An aspartate sits on a helix of a DUF1273 domain-containing protein from an Acidobacteriota bacterium, facing two arginines of a 68-residue minibinder. That protein is our target, and the aspartate marks one end of a site that runs across valine and leucine side chains to a lysine in a loop. All structures and binding outcomes here come from computation, not measurement.

Target sequence: MIIALAGRRVDAPNAAVERFPEKNLDRVRDEIASFLVTSGAKTLVCAAACGADIIALEQAALLGLRRRIVLPYDRMAFKTSSVIDRPGDWGDRYDRIVAEVDALGDLIEYHHDQDNDETYFATNNDILNQAVELGAELKTETAALVVWNGESRGAADVTGHFREEANRRGMPVTEIITV

Starting binder: QTMAELFARLSPEDQAKQLRFLEGLLANYEEARAAGEEDPDEQLEYFERLLAVARGIMERIIERRRQQ

Here is the predicted structure of the unmutated complex.
């Protein structure tokens, strides 16, 4: 089983709306680990943003799964835009995870324009395409995991878009609720 | 507490979920052991890591239920 994942970044300290509060990190981590095992996952495909992505990549490592990281642009720009803009040790965890995955040849850096709002929607398709291609190569099934608060912010919601694209492709979708 | 004692403290619903999880962990271990059978120390470390994951999950479930 190949699992393609998208999910919320951990909430900023002053977030007006809770989408992934820090108090729920441990529960969501445990639910991700349980899903990866009970689904029969052998490979996880996702980006590496702070929150759901990094947590899932760490659980996949503990469980001995293959990990493929899909980034919209280079790893240093992504670290600045999507990892270290939250307090805590996300940057150190990111650096360790990216180095481990890159050493195994599973870091995929695309060349999307960082200033283009469509880049993150394109990244959703890149993640799903990488998962489907690995599934075909390894002759195994693919499914999607969406780690979010269950409520779309509208057409601009990147996580909601990932769920819609997985559904459109006929992939089984599981949701883990972050609130 | 032992793994057996932690498991016994779970509700029947949580026990069913954790049994499926433990069965999946054992399957992962057996598959990895077959693939990397040459290094007993790495196999033991992997097994201990999987047990620590399972124990931690059960402990946190128990704590969350106590707070409800």
């Amino acid at each position: 089983m190949i699992i393609a994942l998208a999910g919320r970044r951990v909430d900023a300290p002053n977030a007006a709306v809770e989408r992934f509060p820090e108090k729920n990190l441990d529960r969501v981590r445990d639910e991700i680990a349980s899903f990866l095992v009970t689904s029969g996952a052998k490979t996880l495909v996702c980006a590496a943003a702070c929150g759901a992505d990094i947590i899932a990549l760490e659980q996949a490592a503990l469980l001995g799964l293959r990990r493929r990281i899909v980034l919209p642009y280079d790893r240093m720009a992504f670290k600045t835009s999507s990892v270290i803009d939250r307090p805590g040790d996300w940057g150190d965890r990111y650096d360790r995870i990216v180095a481990e995955v890159d050493a195994l040849g599973d870091l995929i850096e695309y060349h999307h324009d960082q200033d283009n709002d469509e880049t993150y929607f394109a990244t959703n398709n890149d993640i799903l395409n990488q998962a489907v291609e690995l599934g075909a190569e390894l002759k195994t099934e693919t499914a999607a995991l969406v780690v979010w608060n269950g409520e779309s912010r509208g057409a601009a919601d990147v996580t909601g878009h990932f769920r819609e694209e997985a559904n459109r492709r006929g992939m089984p979708v599981t949701e883990i609720i972050t609130v | 507490q032992t793994m057996a004692e932690l498991f016994a403290r779970l509700s029947p619903e949580d026990q069913a979920k954790q049994l499926r999880f433990l069965e999946g962990l054992l399957a992962n271990y057996e598959e990895a052991r077959a693939a990397g059978e040459e290094d007993p120390d790495e196999q033991l470390e992997y097994f201990e890591r999987l047990l620590a994951v399972a124990r931690g999950i059960m402990e946190r479930i128990i704590e969350r239920r106590r707070q409800q």

The aspartate is target D30, which forms salt bridges with R60 and R64 on the binder's third helix. Earlier in that helix, Y46, R49, L50 and V53 meet target L62 and L63. On the binder's second helix, F21 and L25 cover target V37, while N28 and E31 reach target K42. Every mutation is in the binder, and each design is compared with the baseline, the best design so far.

Q: What happens with F21W, in the second helix?

A: Predicted affinity falls sharply. F21 rests against target S34 and V37, whereas the tryptophan design cannot be placed reliably on the target. The larger ring may fit poorly there, though that is only an inference.

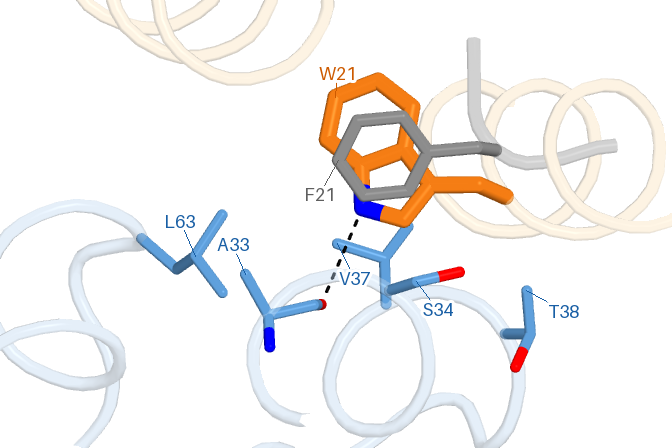
F21W is shown with the old side chain in gray, the new one in orange, and target A33, S34, V37, T38 and L63 in blue. Each close-up shows one of several predicted models, with close polar atoms joined by dashes; only those that persist from model to model count as bonds in the text.

Q: And with F21L at the same position?

A: This is expected to be a much weaker binder. Leucine is still hydrophobic, but it lacks the flat ring that meets target S34 and V37, and no dependable complex emerges. Hydrophobicity alone seems insufficient in this setting.

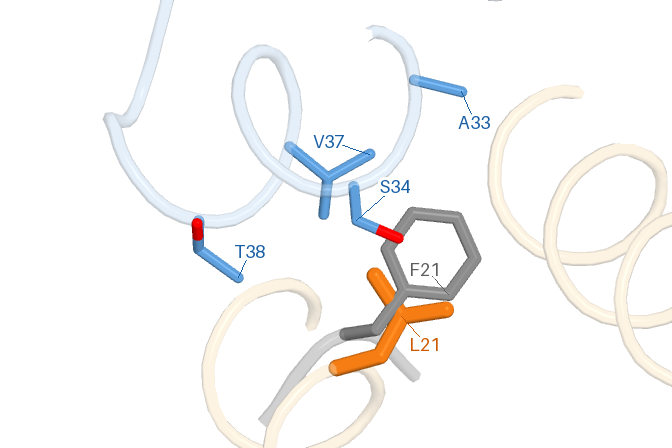
F21L is shown beside target A33, S34, V37 and T38.

Q: What does E31V do, further along that helix?

A: Predicted affinity drops steeply. Glutamate forms a salt bridge with target K42, which uncharged valine cannot do, and the binder's placement becomes uncertain. The charge pair plausibly anchors this end of the interface.

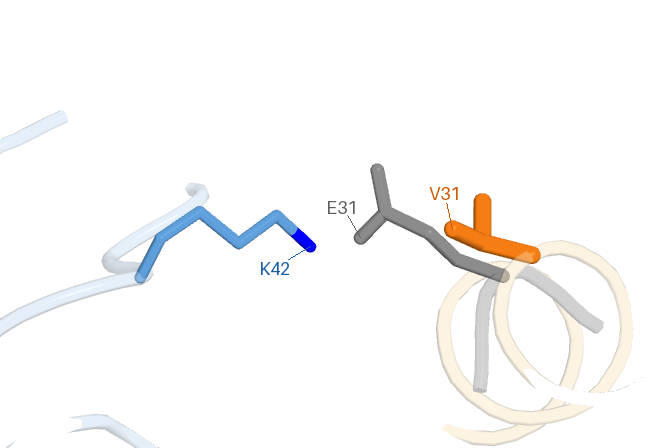
E31V is laid onto the earlier design's pose, beside target K42.

Q: How does V53L, in the third helix, fare?

A: It is expected to be a stronger binder and becomes the baseline. Both side chains touch target L62, and the longer leucine may fill the space better. There is a cost: binder R49 loses its contact and backbone hydrogen bond with target L62, and binder L50 leaves target L63.

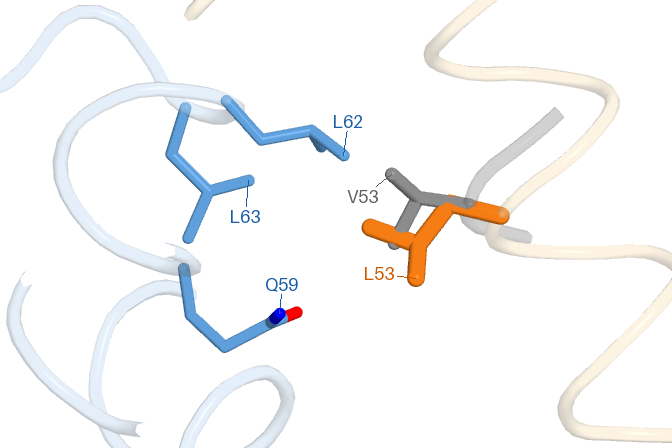
V53L is shown with target Q59, L62 and L63.

Q: What follows from R60M, later in the third helix?

A: Predicted affinity falls a long way. Arginine lies near the like charge of target R29, but it also touches and forms a salt bridge with target D30. Methionine removes both repulsion and attraction, and no clear binding arrangement remains, suggesting that the attraction matters more.

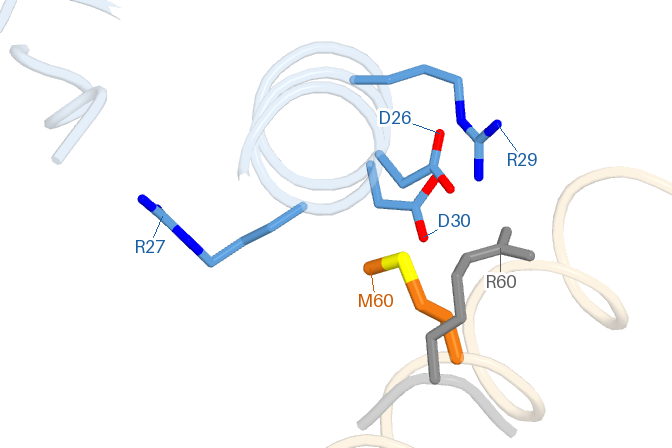
R60M is shown with target D26, R27, R29 and D30.

Q: What about F21V on this baseline?

A: A far weaker binder is expected. With a short, branched side chain replacing the ring against target S34 and V37, the design has no trustworthy position on the target. F21 stays in the baseline.

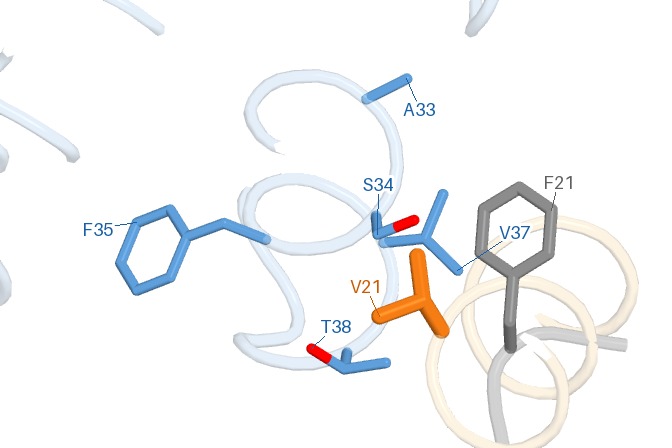
F21V is laid onto the earlier design's pose, near target S34, V37 and T38.

Q: What if both helices change together, with N28V/R60K/R64L?

A: Predicted affinity falls. Binder V28 settles against target L63, which asparagine only grazes, and K60 keeps the salt bridge to target D30, but L64 gives up arginine's contact with target R27. Binder F21 gains target T38, and Y46 shifts its hydrogen bond from the backbone of target L63 to that of L62. Meanwhile binder L25 and L53 lose target V37 and L62, respectively. No single mutation can be blamed.

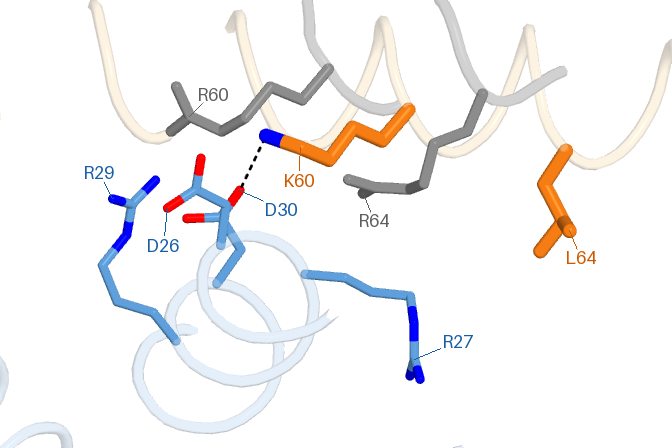
R60K and R64L are shown with target D26, R27, R29 and D30.

Q: What does D39G do in a binder loop?

A: The design is expected to bind much more weakly. D39 has no lasting target contact, yet with glycine the complex is poorly defined. Contacts do not explain this, though a more flexible loop might unsettle the helices.

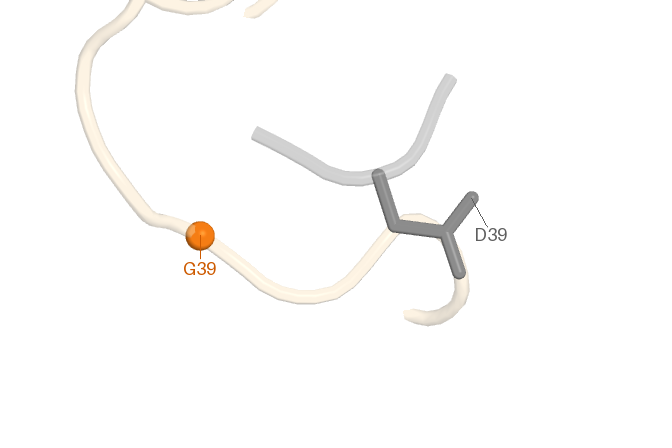
D39G is laid onto the earlier design's pose, with no target residue close enough to draw.

Q: How does G24R, in the second helix, turn out?

A: Predicted affinity falls heavily. Glycine just brushes target V37, while arginine lies against both V37 and T38. Other contacts appear too, including a salt bridge from binder R64 to target D30. These gains leave the result unexplained; perhaps a bulky, charged side chain is costly to accommodate here.

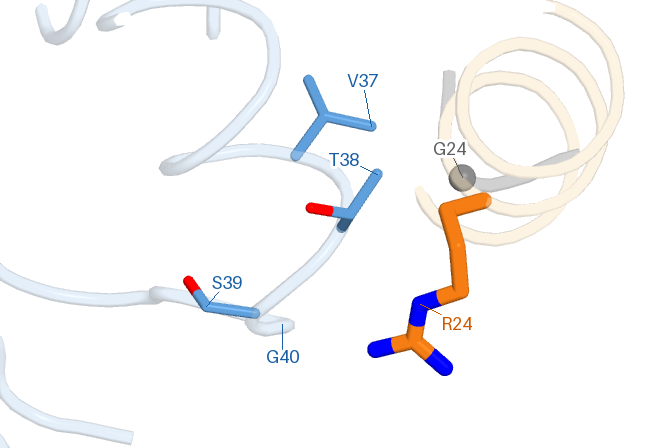
G24R is shown with target V37, T38, S39 and G40.

Q: What comes of S11I, in a loop early in the binder?

A: Predicted affinity rises, and S11I joins V53L in the baseline. Neither serine nor isoleucine holds a contact with the target. Elsewhere, binder Y46 rests on target L63, R49 regains its hydrogen bond to the backbone of target L62, and R64 pairs with target D30. The effect appears indirect, possibly through how the helices sit.

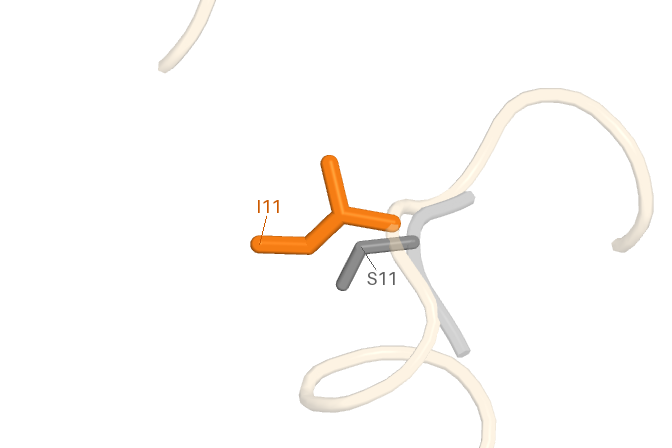
S11I is shown, with no target residue near enough to draw.

Q: And F21V/E31D/R55K, spread over the second and third helices?

A: This is expected to be a stronger binder, so all three mutations enter the baseline. V21 keeps the contact with target S34 but loses V37, D31 preserves the salt bridge to target K42, and position 55 has no stable target contact before or after. Recall that F21V alone sharply lowers predicted affinity on an earlier baseline. Its effect seems to depend on the surrounding sequence, and we cannot credit any one mutation.

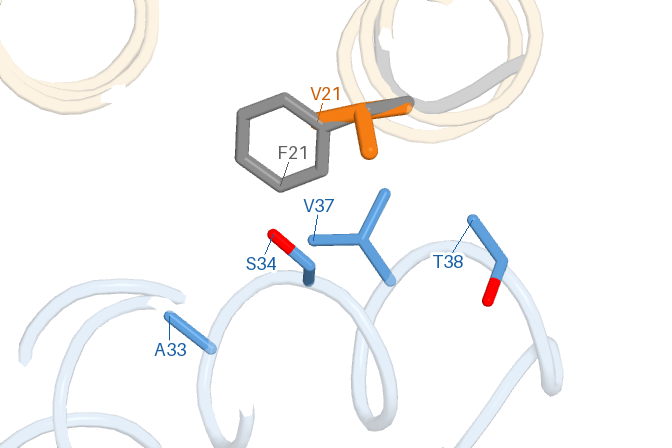
F21V is shown with target A33, S34, V37 and T38.

Q: What does N28L bring to the second helix?

A: It brings a large fall in predicted affinity. Asparagine only skims target V37, K42 and L63, and the leucine design finds no reliable placement. Such light contacts do not account for so large a loss.

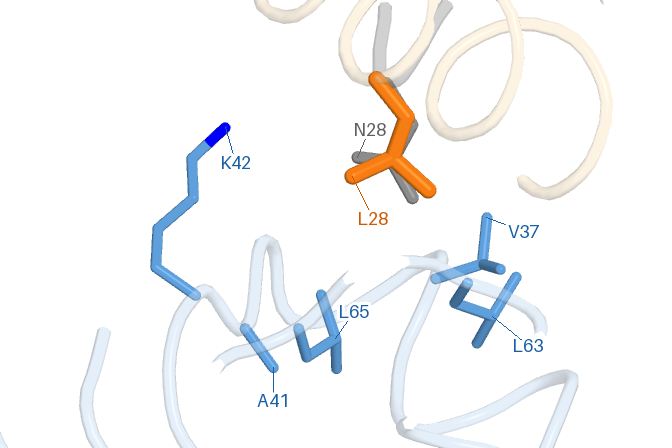
N28L is shown with target V37, A41, K42, L63 and L65.

Q: What about Y29H, one residue along?

A: A weaker binder is expected. Neither ring engages the target steadily, so the contacts offer no explanation. Tyrosine may help support the binder's own fold.

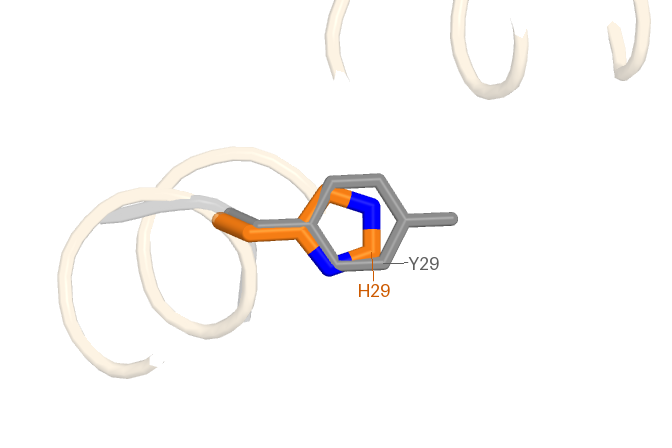
Y29H is shown, with no target residue within drawing range.

Q: How does I11T/N28L/L53V, spanning a loop and two helices, compare?

A: Predicted affinity is about level, and the baseline stands. Position 11 remains off the interface, while L28 now lies against target K42 and L63. Shortening L53 trades its contacts with target A33 and L62 for glancing ones with L62 and L63, and binder L50 gains target L63. N28L is thus tolerated in this company, although the individual effects cannot be separated.

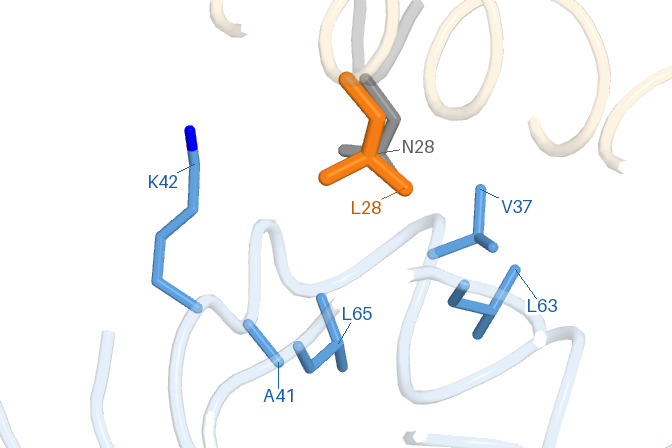
N28L is shown among target V37, A41, K42, L63 and L65.

Q: What happens with R20P in the second helix?

A: Predicted affinity hardly moves, and the mutation is not kept. Both residues make only faint contact with target T38, and binder V21 gains a contact there. Proline often disrupts helices, but no clear penalty appears in this prediction.

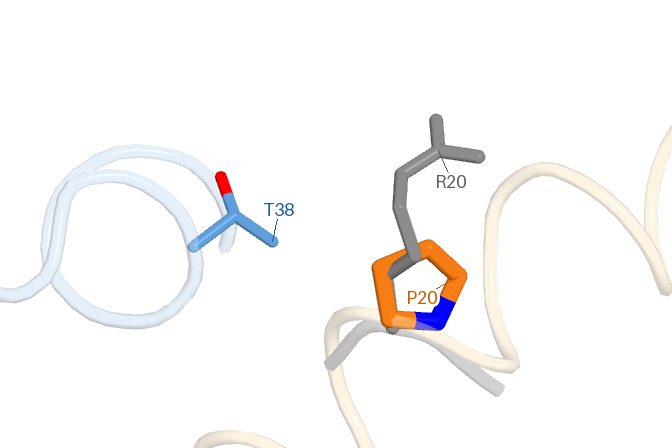
R20P is shown beside target T38.

Q: And I61T, in the third helix?

A: The design is expected to bind about as well, so the baseline is unchanged. Neither side chain has a persistent target contact, which may explain the tolerance, although binder L53 loses touch with target A33.

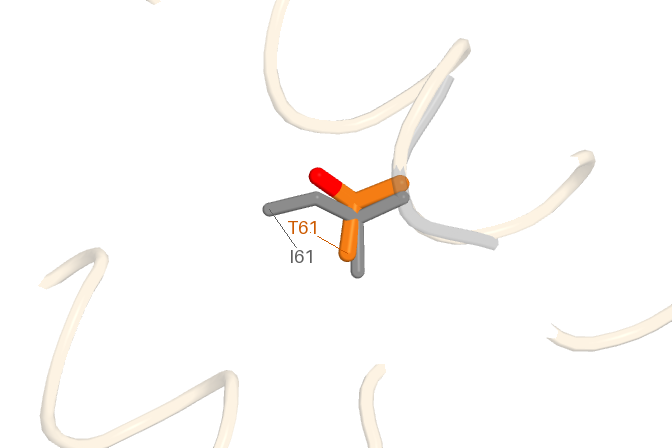
I61T is shown, with no target residue close enough to include.

Q: What does E38M do in a binder loop?

A: Predicted affinity falls sharply. E38 makes no sustained target contact, yet the methionine design cannot be positioned with confidence. As with D39G, contacts give no answer; these acidic residues may help shape the loop.

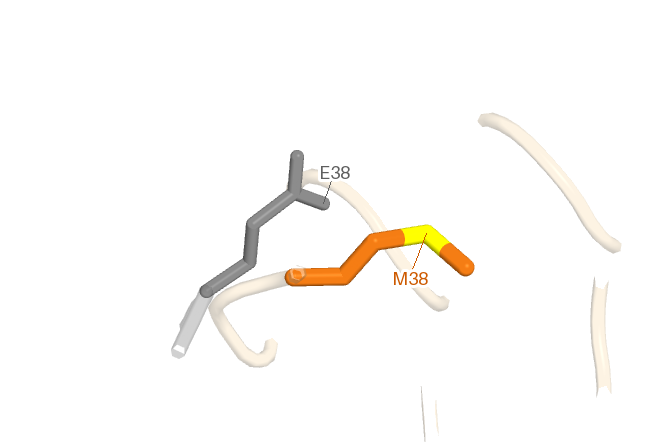
E38M is laid onto the earlier design's pose, with no target residue near enough to draw.

The best design overall carries S11I/F21V/E31D/V53L/R55K. It is expected to be a far stronger binder than the start, and its interface is predicted with confidence.

Final binder: QTMAELFARLIPEDQAKQLRVLEGLLANYEDARAAGEEDPDEQLEYFERLLALAKGIMERIIERRRQQ

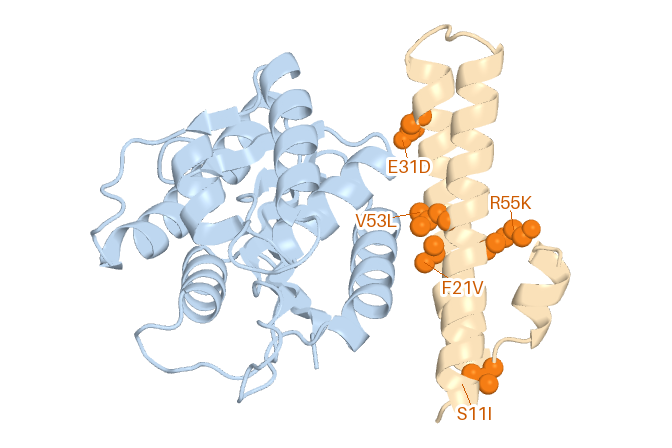
The final complex is shown with the target in pale blue, the binder in pale orange, and side chains that differ from the start as orange spheres.

So what does this target want? The predictions favor complementary charges at both ends of a hydrophobic patch. Target D30 takes positive partners, binder R60 and R64, with I57 alongside, while target K42 takes an acidic side chain at binder position 31. Between them, binder L53 covers target A33 and L62, binder L25 meets target V37, and binder Y46 and R49 hydrogen-bond to the backbone of target L63 and L62, respectively. Binder position 21 supplies a hydrophobic contact with target S34, through phenylalanine or valine depending on the surrounding sequence. Away from the interface, isoleucine is favored over serine at binder position 11.

The predictions argue against removing the binder's charge at 31 or 60, placing arginine at 24, or making the tested mutations at 21 and 28 on their own. They also favor keeping binder Y29, E38 and D39, even though none holds a steady contact with the target.